Fitting a helical minibinder to the sheet of a DUF3060 protein

How does a helix grip a surface that offers so little to hold? The target here, a DUF3060 domain-containing protein from an Alphaproteobacteria bacterium, presents a row of β-strands rich in glycine, alanine and serine. Aromatic rings, amides and a few charges stand among these small residues. A binder has to cover the nonpolar patches while finding partners for the polar groups it takes away from water.

The target sequence: MARRASVFAAVLAGAAGMTAAAQASVNFAGTNSSFAGDCGGQDASLAGSGNAVTIRGDCRSLQIFGDGNRVLVDMAAGGSIKVYGSNNQVSWSSQGEVEVTTNGPGNTVSRAR

The starting binder, 92 residues long: MDLKELLKKILNSEPAKEAFEEYKEAKKAGDEDAEAKLWMEIMNLIQDNIKDEEKGDLVMMLMRERVDEHGGNSGEDAYDAFKYAIKKLSSQ

The two are predicted to dock like this:
Amino acid sequence: MARRASVFAAVLAGAAGMTAAAQASVNFAGTNSSFAGDCGGQDASLAGSGNAVTIRGDCRSLQIFGDGNRVLVDMAAGGSIKVYGSNNQVSWSSQGEVEVTTNGPGNTVSRAR
Amino acid sequence: MDLKELLKKILNSEPAKEAFEEYKEAKKAGDEDAEAKLWMEIMNLIQDNIKDEEKGDLVMMLMRERVDEHGGNSGEDAYDAFKYAIKKLSSQ
């Protein structure tokens, strides 16, 4: 990269390259961690357990495989949420209808707005 | 192609093989997120390769059902869950 130490770019791996390839699909895998991202109108996937996750950007899909996650998500109208696991709590907001599929006990998927 | 044959194809595909190999390496390296990363890859493979959402949902449901029977979601459980789904679809 010509500009190795830009104001907010930079080296490598964990640096400014995390500007959410901006509106690229979100893929998060973690354990007992926190994450905040922006799906840019595309897809989001979450795997793992005990995570606290906030996803903006009017996602067209969210899929979760895991247990005990707490998720806040902005969904596109006509989008879909799919949860495979147990004791996940998903609060979603949308300008329209969202299709929800849950599989496993103790999941709560509810509209915040 | 029927859903069983499609799932067999996905399991034998290069991306699936790479996902399982990455899991094995991550596990050897002590990566505590190895299992979660594998399952994220699997969800994405199913979503990307099975266009009919109802069929994709069925596959993920069968895989989750098997994982629940084992009480875990290790990478060994993921491979077993794949084979379980294929087996269940063969009886249809």

The binder meets the target mainly through its helices 3 and 4. Each design alters the best one so far, which we call the incumbent, and is compared with it. All structures and binding outcomes here are computed, and none has been measured at the bench.

Design 1. Met40→Tyr in helix 3 and Val67→Leu in helix 4 together rank far lower than the starting binder. Met40 lies against the target's Asn27 and Phe28, while Val67 only grazes its Phe65. The variant cannot be placed on the target with confidence, so there are no new contacts to read. A rigid tyrosine ring may be too bulky for the methionine's spot, but the leucine could share the blame.

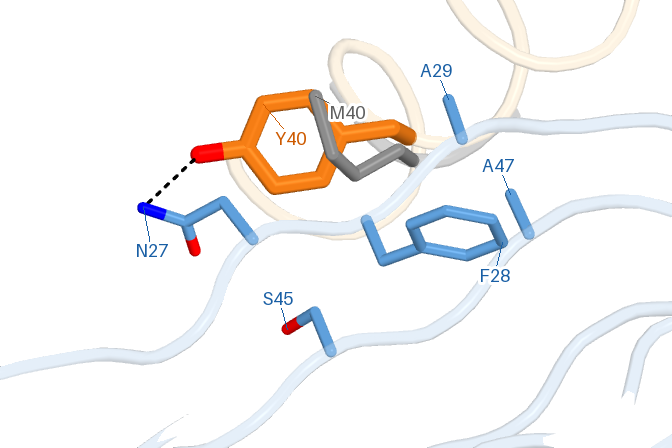
Met40→Tyr near target Asn27, Phe28 and Ala47, with the old side chain in gray, the new one in orange and target residues in blue. In every panel, a dashed line is a polar contact in that particular model; the text goes by what most predictions agree on, which may be fewer bonds.

Design 2. With Asp33→Ser in a loop and Asp57→Asn in helix 4, predicted affinity is lower. Asp33 rests on the target's Gly30 and hydrogen bonds to its Thr31, whereas serine hardly reaches either. Asn57 still hydrogen bonds to target Lys82 and Tyr84, but a neutral amide cannot keep aspartate's salt bridge to the lysine. Either loss could account for the drop, and both aspartates stay.

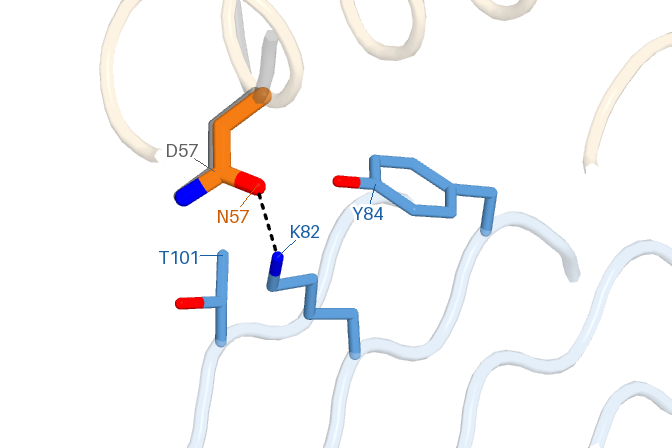
Asp57→Asn with target Lys82, Tyr84 and Thr101.

Design 3. Met60→Phe, in helix 4, is expected to reduce affinity. Both side chains lie against the target's Phe65 and Tyr84, so the ring finds no new partner. Farther off, binder Asp33 loses its hold on target Gly30 and Thr31, and binder Ala36 shifts from target Ala47 to Gly30. Perhaps flexible methionine settles between the aromatic rings, while a stiff phenylalanine nudges the whole binder.

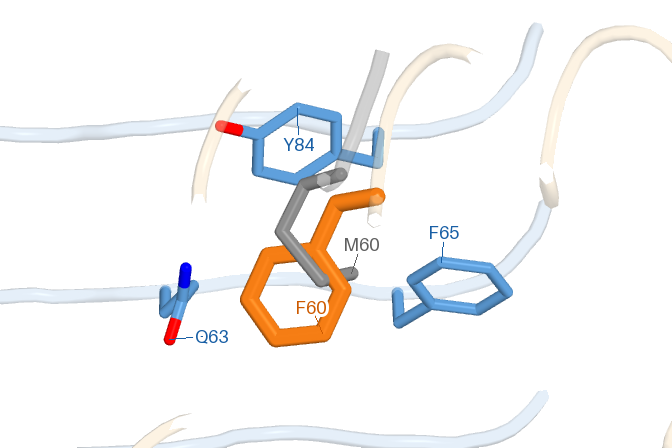
Met60→Phe with target Gln63, Phe65 and Tyr84.

Design 4. Arg64→Lys, also in helix 4, is predicted to diminish binding sharply. Lysine keeps arginine's contacts with the target's Phe65, Tyr84 and Gly85, and even the salt bridge to its Asp67. The one loss is distant, between binder Ala36 and target Ala47, so the contacts hardly explain so large a fall. Arginine's broad, flat guanidinium may cover this patch better than a slim amine can. Keeping the charge is evidently not enough.

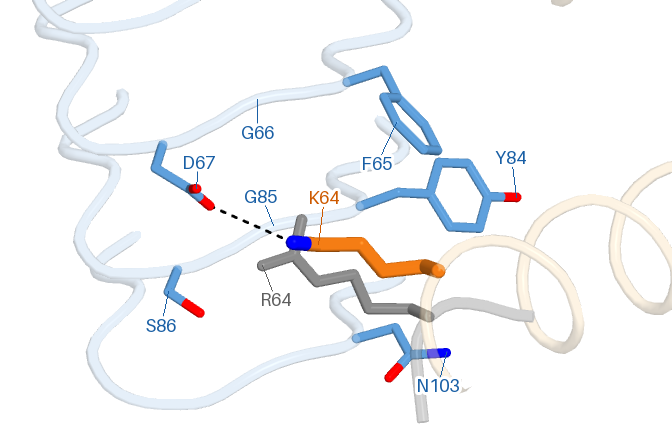
Arg64→Lys with target Phe65, Asp67, Tyr84 and Gly85.

Design 5. With Trp39→Met in helix 3 and Met61→Thr in helix 4, the modelled interface improves. Tryptophan packs against the target's Phe65, and methionine reaches both that ring and target Ala47. Thr61 only brushes target Tyr84 and Asn103, giving up methionine's firmer contact with the asparagine. Binder Val67 now settles onto Phe65 as well. Trimming these side chains may let the helices sit more snugly, though the two effects cannot be separated. Both changes enter the new incumbent.

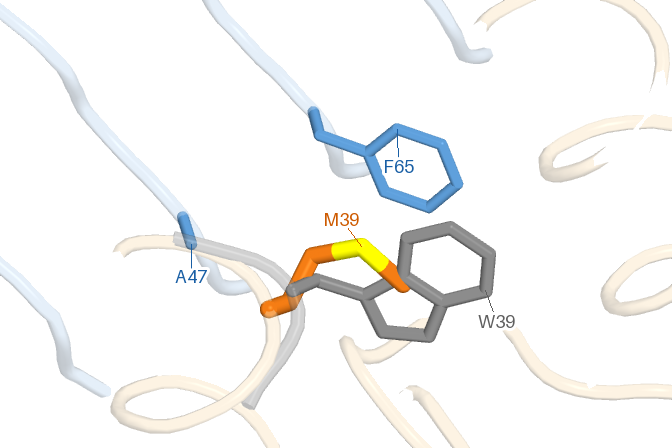
Trp39→Met with target Ala47 and Phe65.

Design 6. Thr61→Ser and Arg64→His, a helical turn apart, rank far below the incumbent. Ser61 gains a hydrogen bond to the target's Asn103. His64 keeps the packing on target Phe65, Tyr84 and Gly85, and adds hydrogen bonds to Asn103 and the Gly85 backbone. Nothing in these contacts accounts for the result. New hydrogen bonds replace ones made with water, so they may gain little, and the smaller side chains may cover less surface.

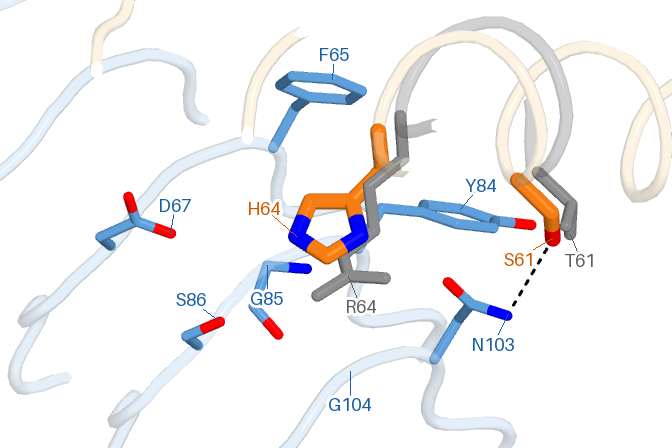
Arg64→His and Thr61→Ser with target Phe65, Tyr84, Gly85 and Asn103.

Design 7. Gln47→Leu, in helix 3, makes the modelled interface deteriorate badly. Glutamine hydrogen bonds to the target's Ser61. Leucine cannot, and leans on target Gln63 instead, while binder Met40 picks up a contact with target Ala29. The extra packing does not compensate, which suggests that this polar edge of the site wants a side chain with a polar tip.

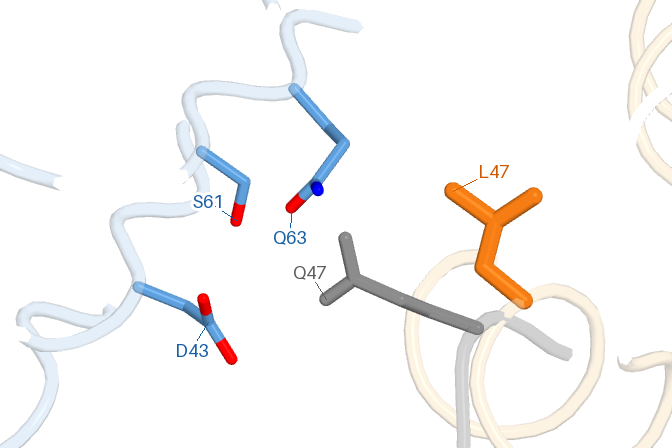
Gln47→Leu with target Asp43, Ser61 and Gln63.

Design 8. Met40→Leu gives a higher predicted affinity. Leucine keeps methionine's contacts with the target's Asn27 and Phe28, and extends to Ser45, Leu46 and Ala47 on the neighbouring strand. Its forked end seems to fill the shallow space across the two strands better than an unbranched chain does. This is the only change in the design, so the credit is clear, and Leu40 joins the incumbent.

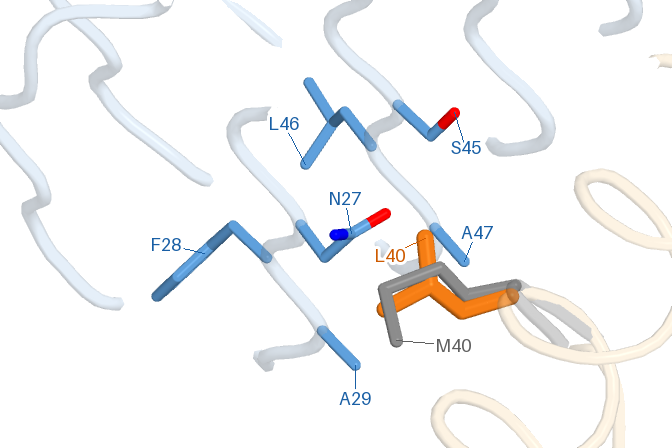
Met40→Leu with target Asn27, Phe28, Ser45, Leu46 and Ala47.

Design 9. Two changes in helix 4, Glu53→Asp and Met63→Phe, are expected to reduce affinity greatly. Like glutamate, Asp53 forms a salt bridge with the target's Lys82 and sits near the like charge of its Glu99. Phe63 presses on target Phe65, which methionine scarcely touches, and binder Thr61 moves onto target Asn103. Helix 3 fares less well: its Met39 leaves target Ala47, and its Met43 loses target Ile64 and a backbone hydrogen bond to target Gln63. The added ring may prop that helix away, although the shorter acid could also contribute.

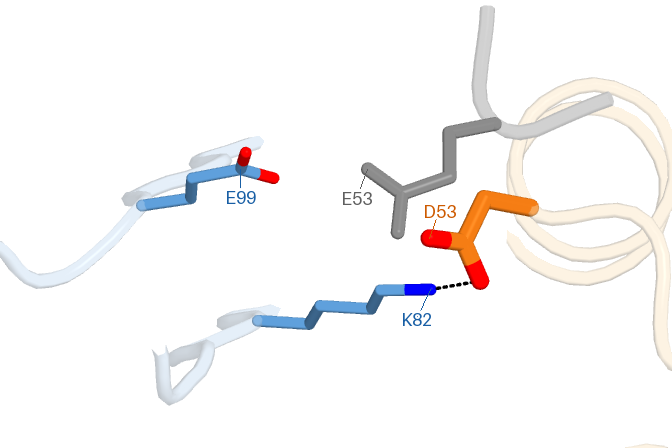
Glu53→Asp with target Lys82 and Glu99.

Design 10. Leu40→Asn with Gln47→Ser ranks far lower. No reliable bound arrangement emerges, so we can reason only from what is removed. Asparagine is about leucine's size but puts a polar amide where a nonpolar group spans two target strands. Serine may be too short to replace glutamine's hydrogen bond to target Ser61. Either change could unsettle helix 3.

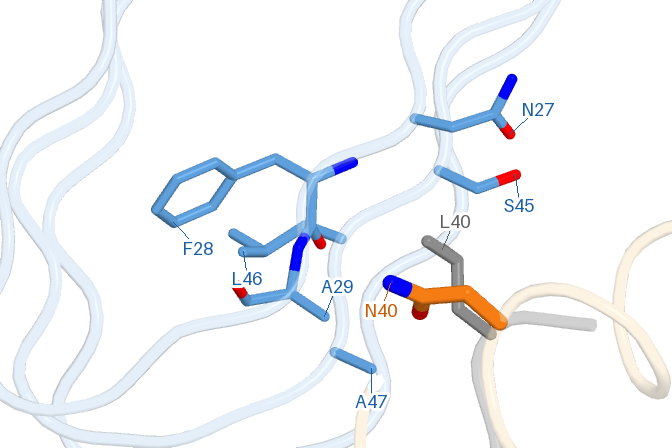
Leu40→Asn, laid onto the earlier design's pose, with target Asn27, Phe28, Ser45, Leu46 and Ala47.

Design 11. Arg64→Tyr and Asn73→Leu, the latter in a loop, are predicted to boost binding. Tyrosine gives up the salt bridge to the target's Asp67, but keeps Phe65, Tyr84 and Gly85 covered and stretches on to Asn103 and Gly104. Asn73 only skims target Ser49 and Asp67, whereas Leu73 packs on Phe65. Elsewhere, binder Glu53 gains packing on target Lys82, binder Asp57 loses its hydrogen bond to Tyr84, and binder Met43 slips off target Ile64. Alongside the lysine and histidine designs, this suggests that a long, flat side chain matters more at binder position 64 than charge, though Leu73 may supply some or all of the gain. Both changes are carried forward.

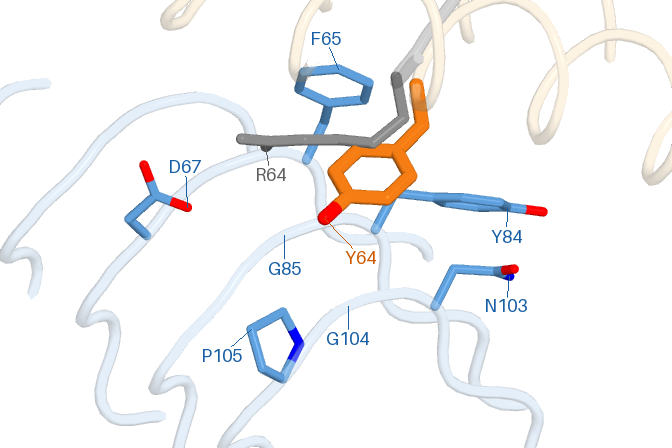
Arg64→Tyr with target Phe65, Asp67, Tyr84, Gly85, Asn103 and Gly104.

Design 12. Predicted affinity is much lower with Glu32→Gln in a loop and Met43→Leu in helix 3. Gln32 gains a backbone hydrogen bond to the target's Thr31, which glutamate only grazes. Leu43 keeps target Phe65 but loses methionine's contact with target Gln63. Its neighbours loosen too: binder Leu40 leaves target Leu46, and binder Asn44 and Gln47 lose their hydrogen bonds to target Ser45 and Ser61. That cluster points to Leu43 as the likelier cause, and suggests that a swap which suits one position can misfit just a turn away.

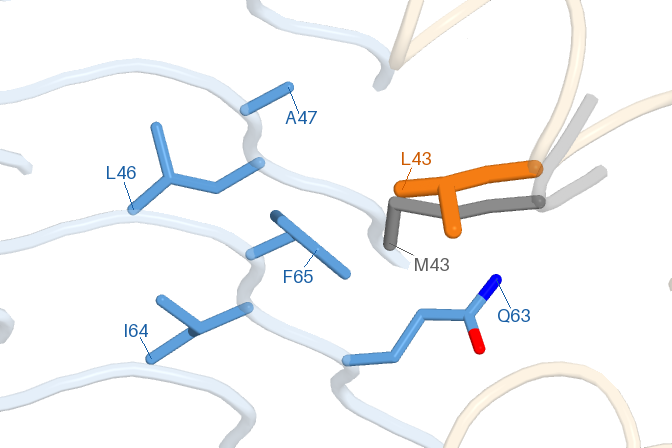
Met43→Leu with target Leu46, Gln63, Ile64 and Phe65.

Design 13. Glu32→Lys on its own ranks lower. Glutamate makes only glancing contact with the target's Thr31, and lysine does no more with target Thr31 and Ser33. Farther away, binder Gln47 loses its hydrogen bond to target Ser61, while binder Asp48 moves away from the like charge of target Asp43. Reversing the charge may shift the binder slightly, but the local contacts offer no clear explanation.

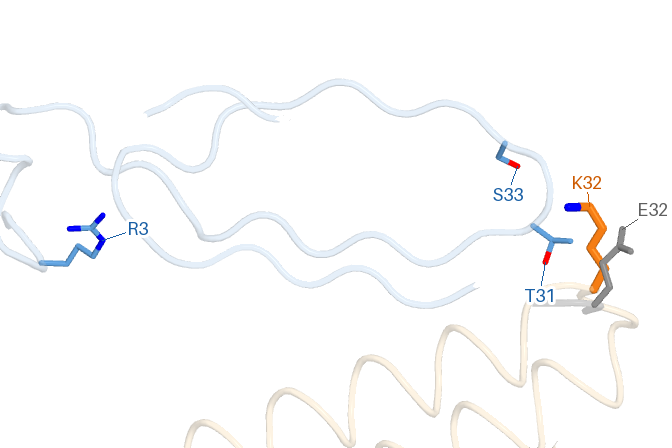
Glu32→Lys with target Arg3, Thr31 and Ser33.

Design 14. When Leu40→Thr is combined with Met60→Phe, the modelled interface deteriorates severely. The small, partly polar threonine touches only the target's Ala29 and Ala47, abandoning most of leucine's footprint. Phe60 keeps target Tyr84 but trades Phe65 for Gln63. Binder Leu73 also leaves Phe65 and binder Glu53 loses its packing on target Lys82, although binder Ala36 gains Ala29. Phe60 was already unfavourable alone in design 3, so threonine cannot be assigned the whole loss.

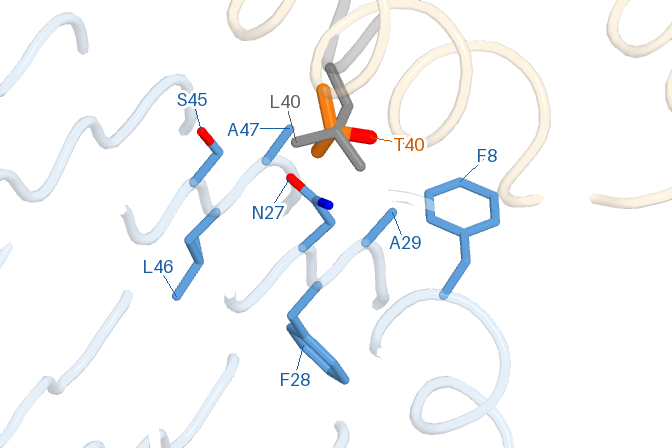
Leu40→Thr with target Asn27, Phe28, Ala29, Ser45, Leu46 and Ala47.

Design 15. Leu40→Ile and Gln47→Lys leave predicted affinity about the same. Isoleucine covers the same target residues as leucine, from Asn27 and Phe28 across to Ser45, Leu46 and Ala47. Lys47 exchanges the hydrogen bond to target Ser61 for a salt bridge with target Asp43, and packs on that aspartate and on target Gln63. Binder Ala36 also gains target Ala29. Each replacement plausibly does an equivalent job, though a gain could be masking a loss. The incumbent stays.

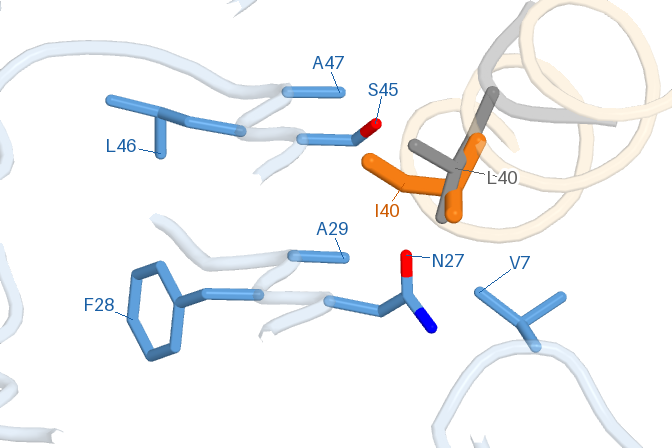
Leu40→Ile with target Asn27, Phe28, Ser45, Leu46 and Ala47.

Design 16. Glu32→Met leaves the ranking essentially unchanged. Glutamate's faint touch on the target's Thr31 disappears, and methionine makes no lasting contact with the target. The acid seems dispensable here, so the drop in design 13 probably reflects something lysine brings. The incumbent keeps Glu32.

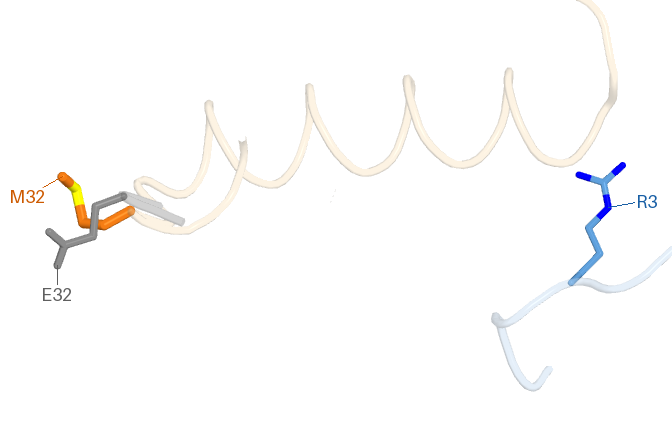
Glu32→Met with target Arg3.

The best binder overall is design 11, which carries Trp39→Met, Met40→Leu, Met61→Thr, Arg64→Tyr and Asn73→Leu. It ranks far higher than the starting binder, and its interface is predicted with confidence.

Its sequence: MDLKELLKKILNSEPAKEAFEEYKEAKKAGDEDAEAKLMLEIMNLIQDNIKDEEKGDLVMTLMYERVDEHGGLSGEDAYDAFKYAIKKLSSQ

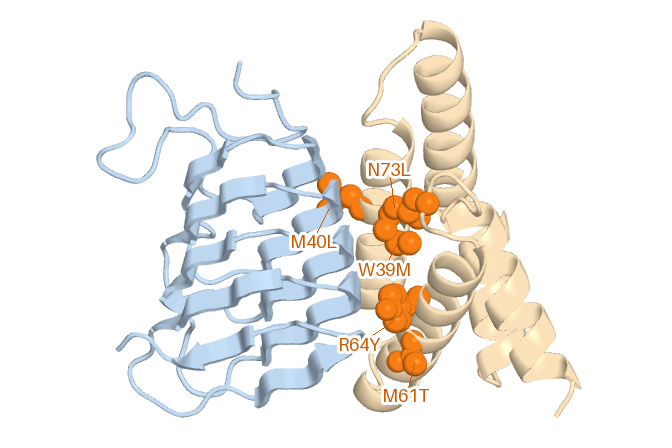
The final complex, with the target in pale blue, the binder in pale orange and the side chains that differ from the start as orange spheres.

What does this target want from a binder? The predictions favor a nonpolar collar around its Phe65, supplied by binder Met39, Met43, Met60, Tyr64, Val67 and Leu73. Flexible methionine is preferred at binder position 60, and probably at 39 and 43. Position 40 does best with a medium, branched hydrocarbon, leucine or perhaps isoleucine, spanning the target strands that hold Phe28 and Ala47. Position 64 appears to need a long, flat side chain over target Tyr84 and Gly85.

Around that core, the predictions favor polar groups that reach a partner. On the binder, these are glutamine or possibly lysine at 47, Asn44 facing target Asn27 and Ser45, Asp33 facing target Thr31, and Glu53 and Asp57 facing target Lys82. They argue against leucine at binder position 47, phenylalanine at 60 and lysine at 32 or 64. Less firmly, because these were tried only alongside other changes, they also disfavor aromatic or polar residues at 40, leucine at 43, phenylalanine at 63 and histidine at 64.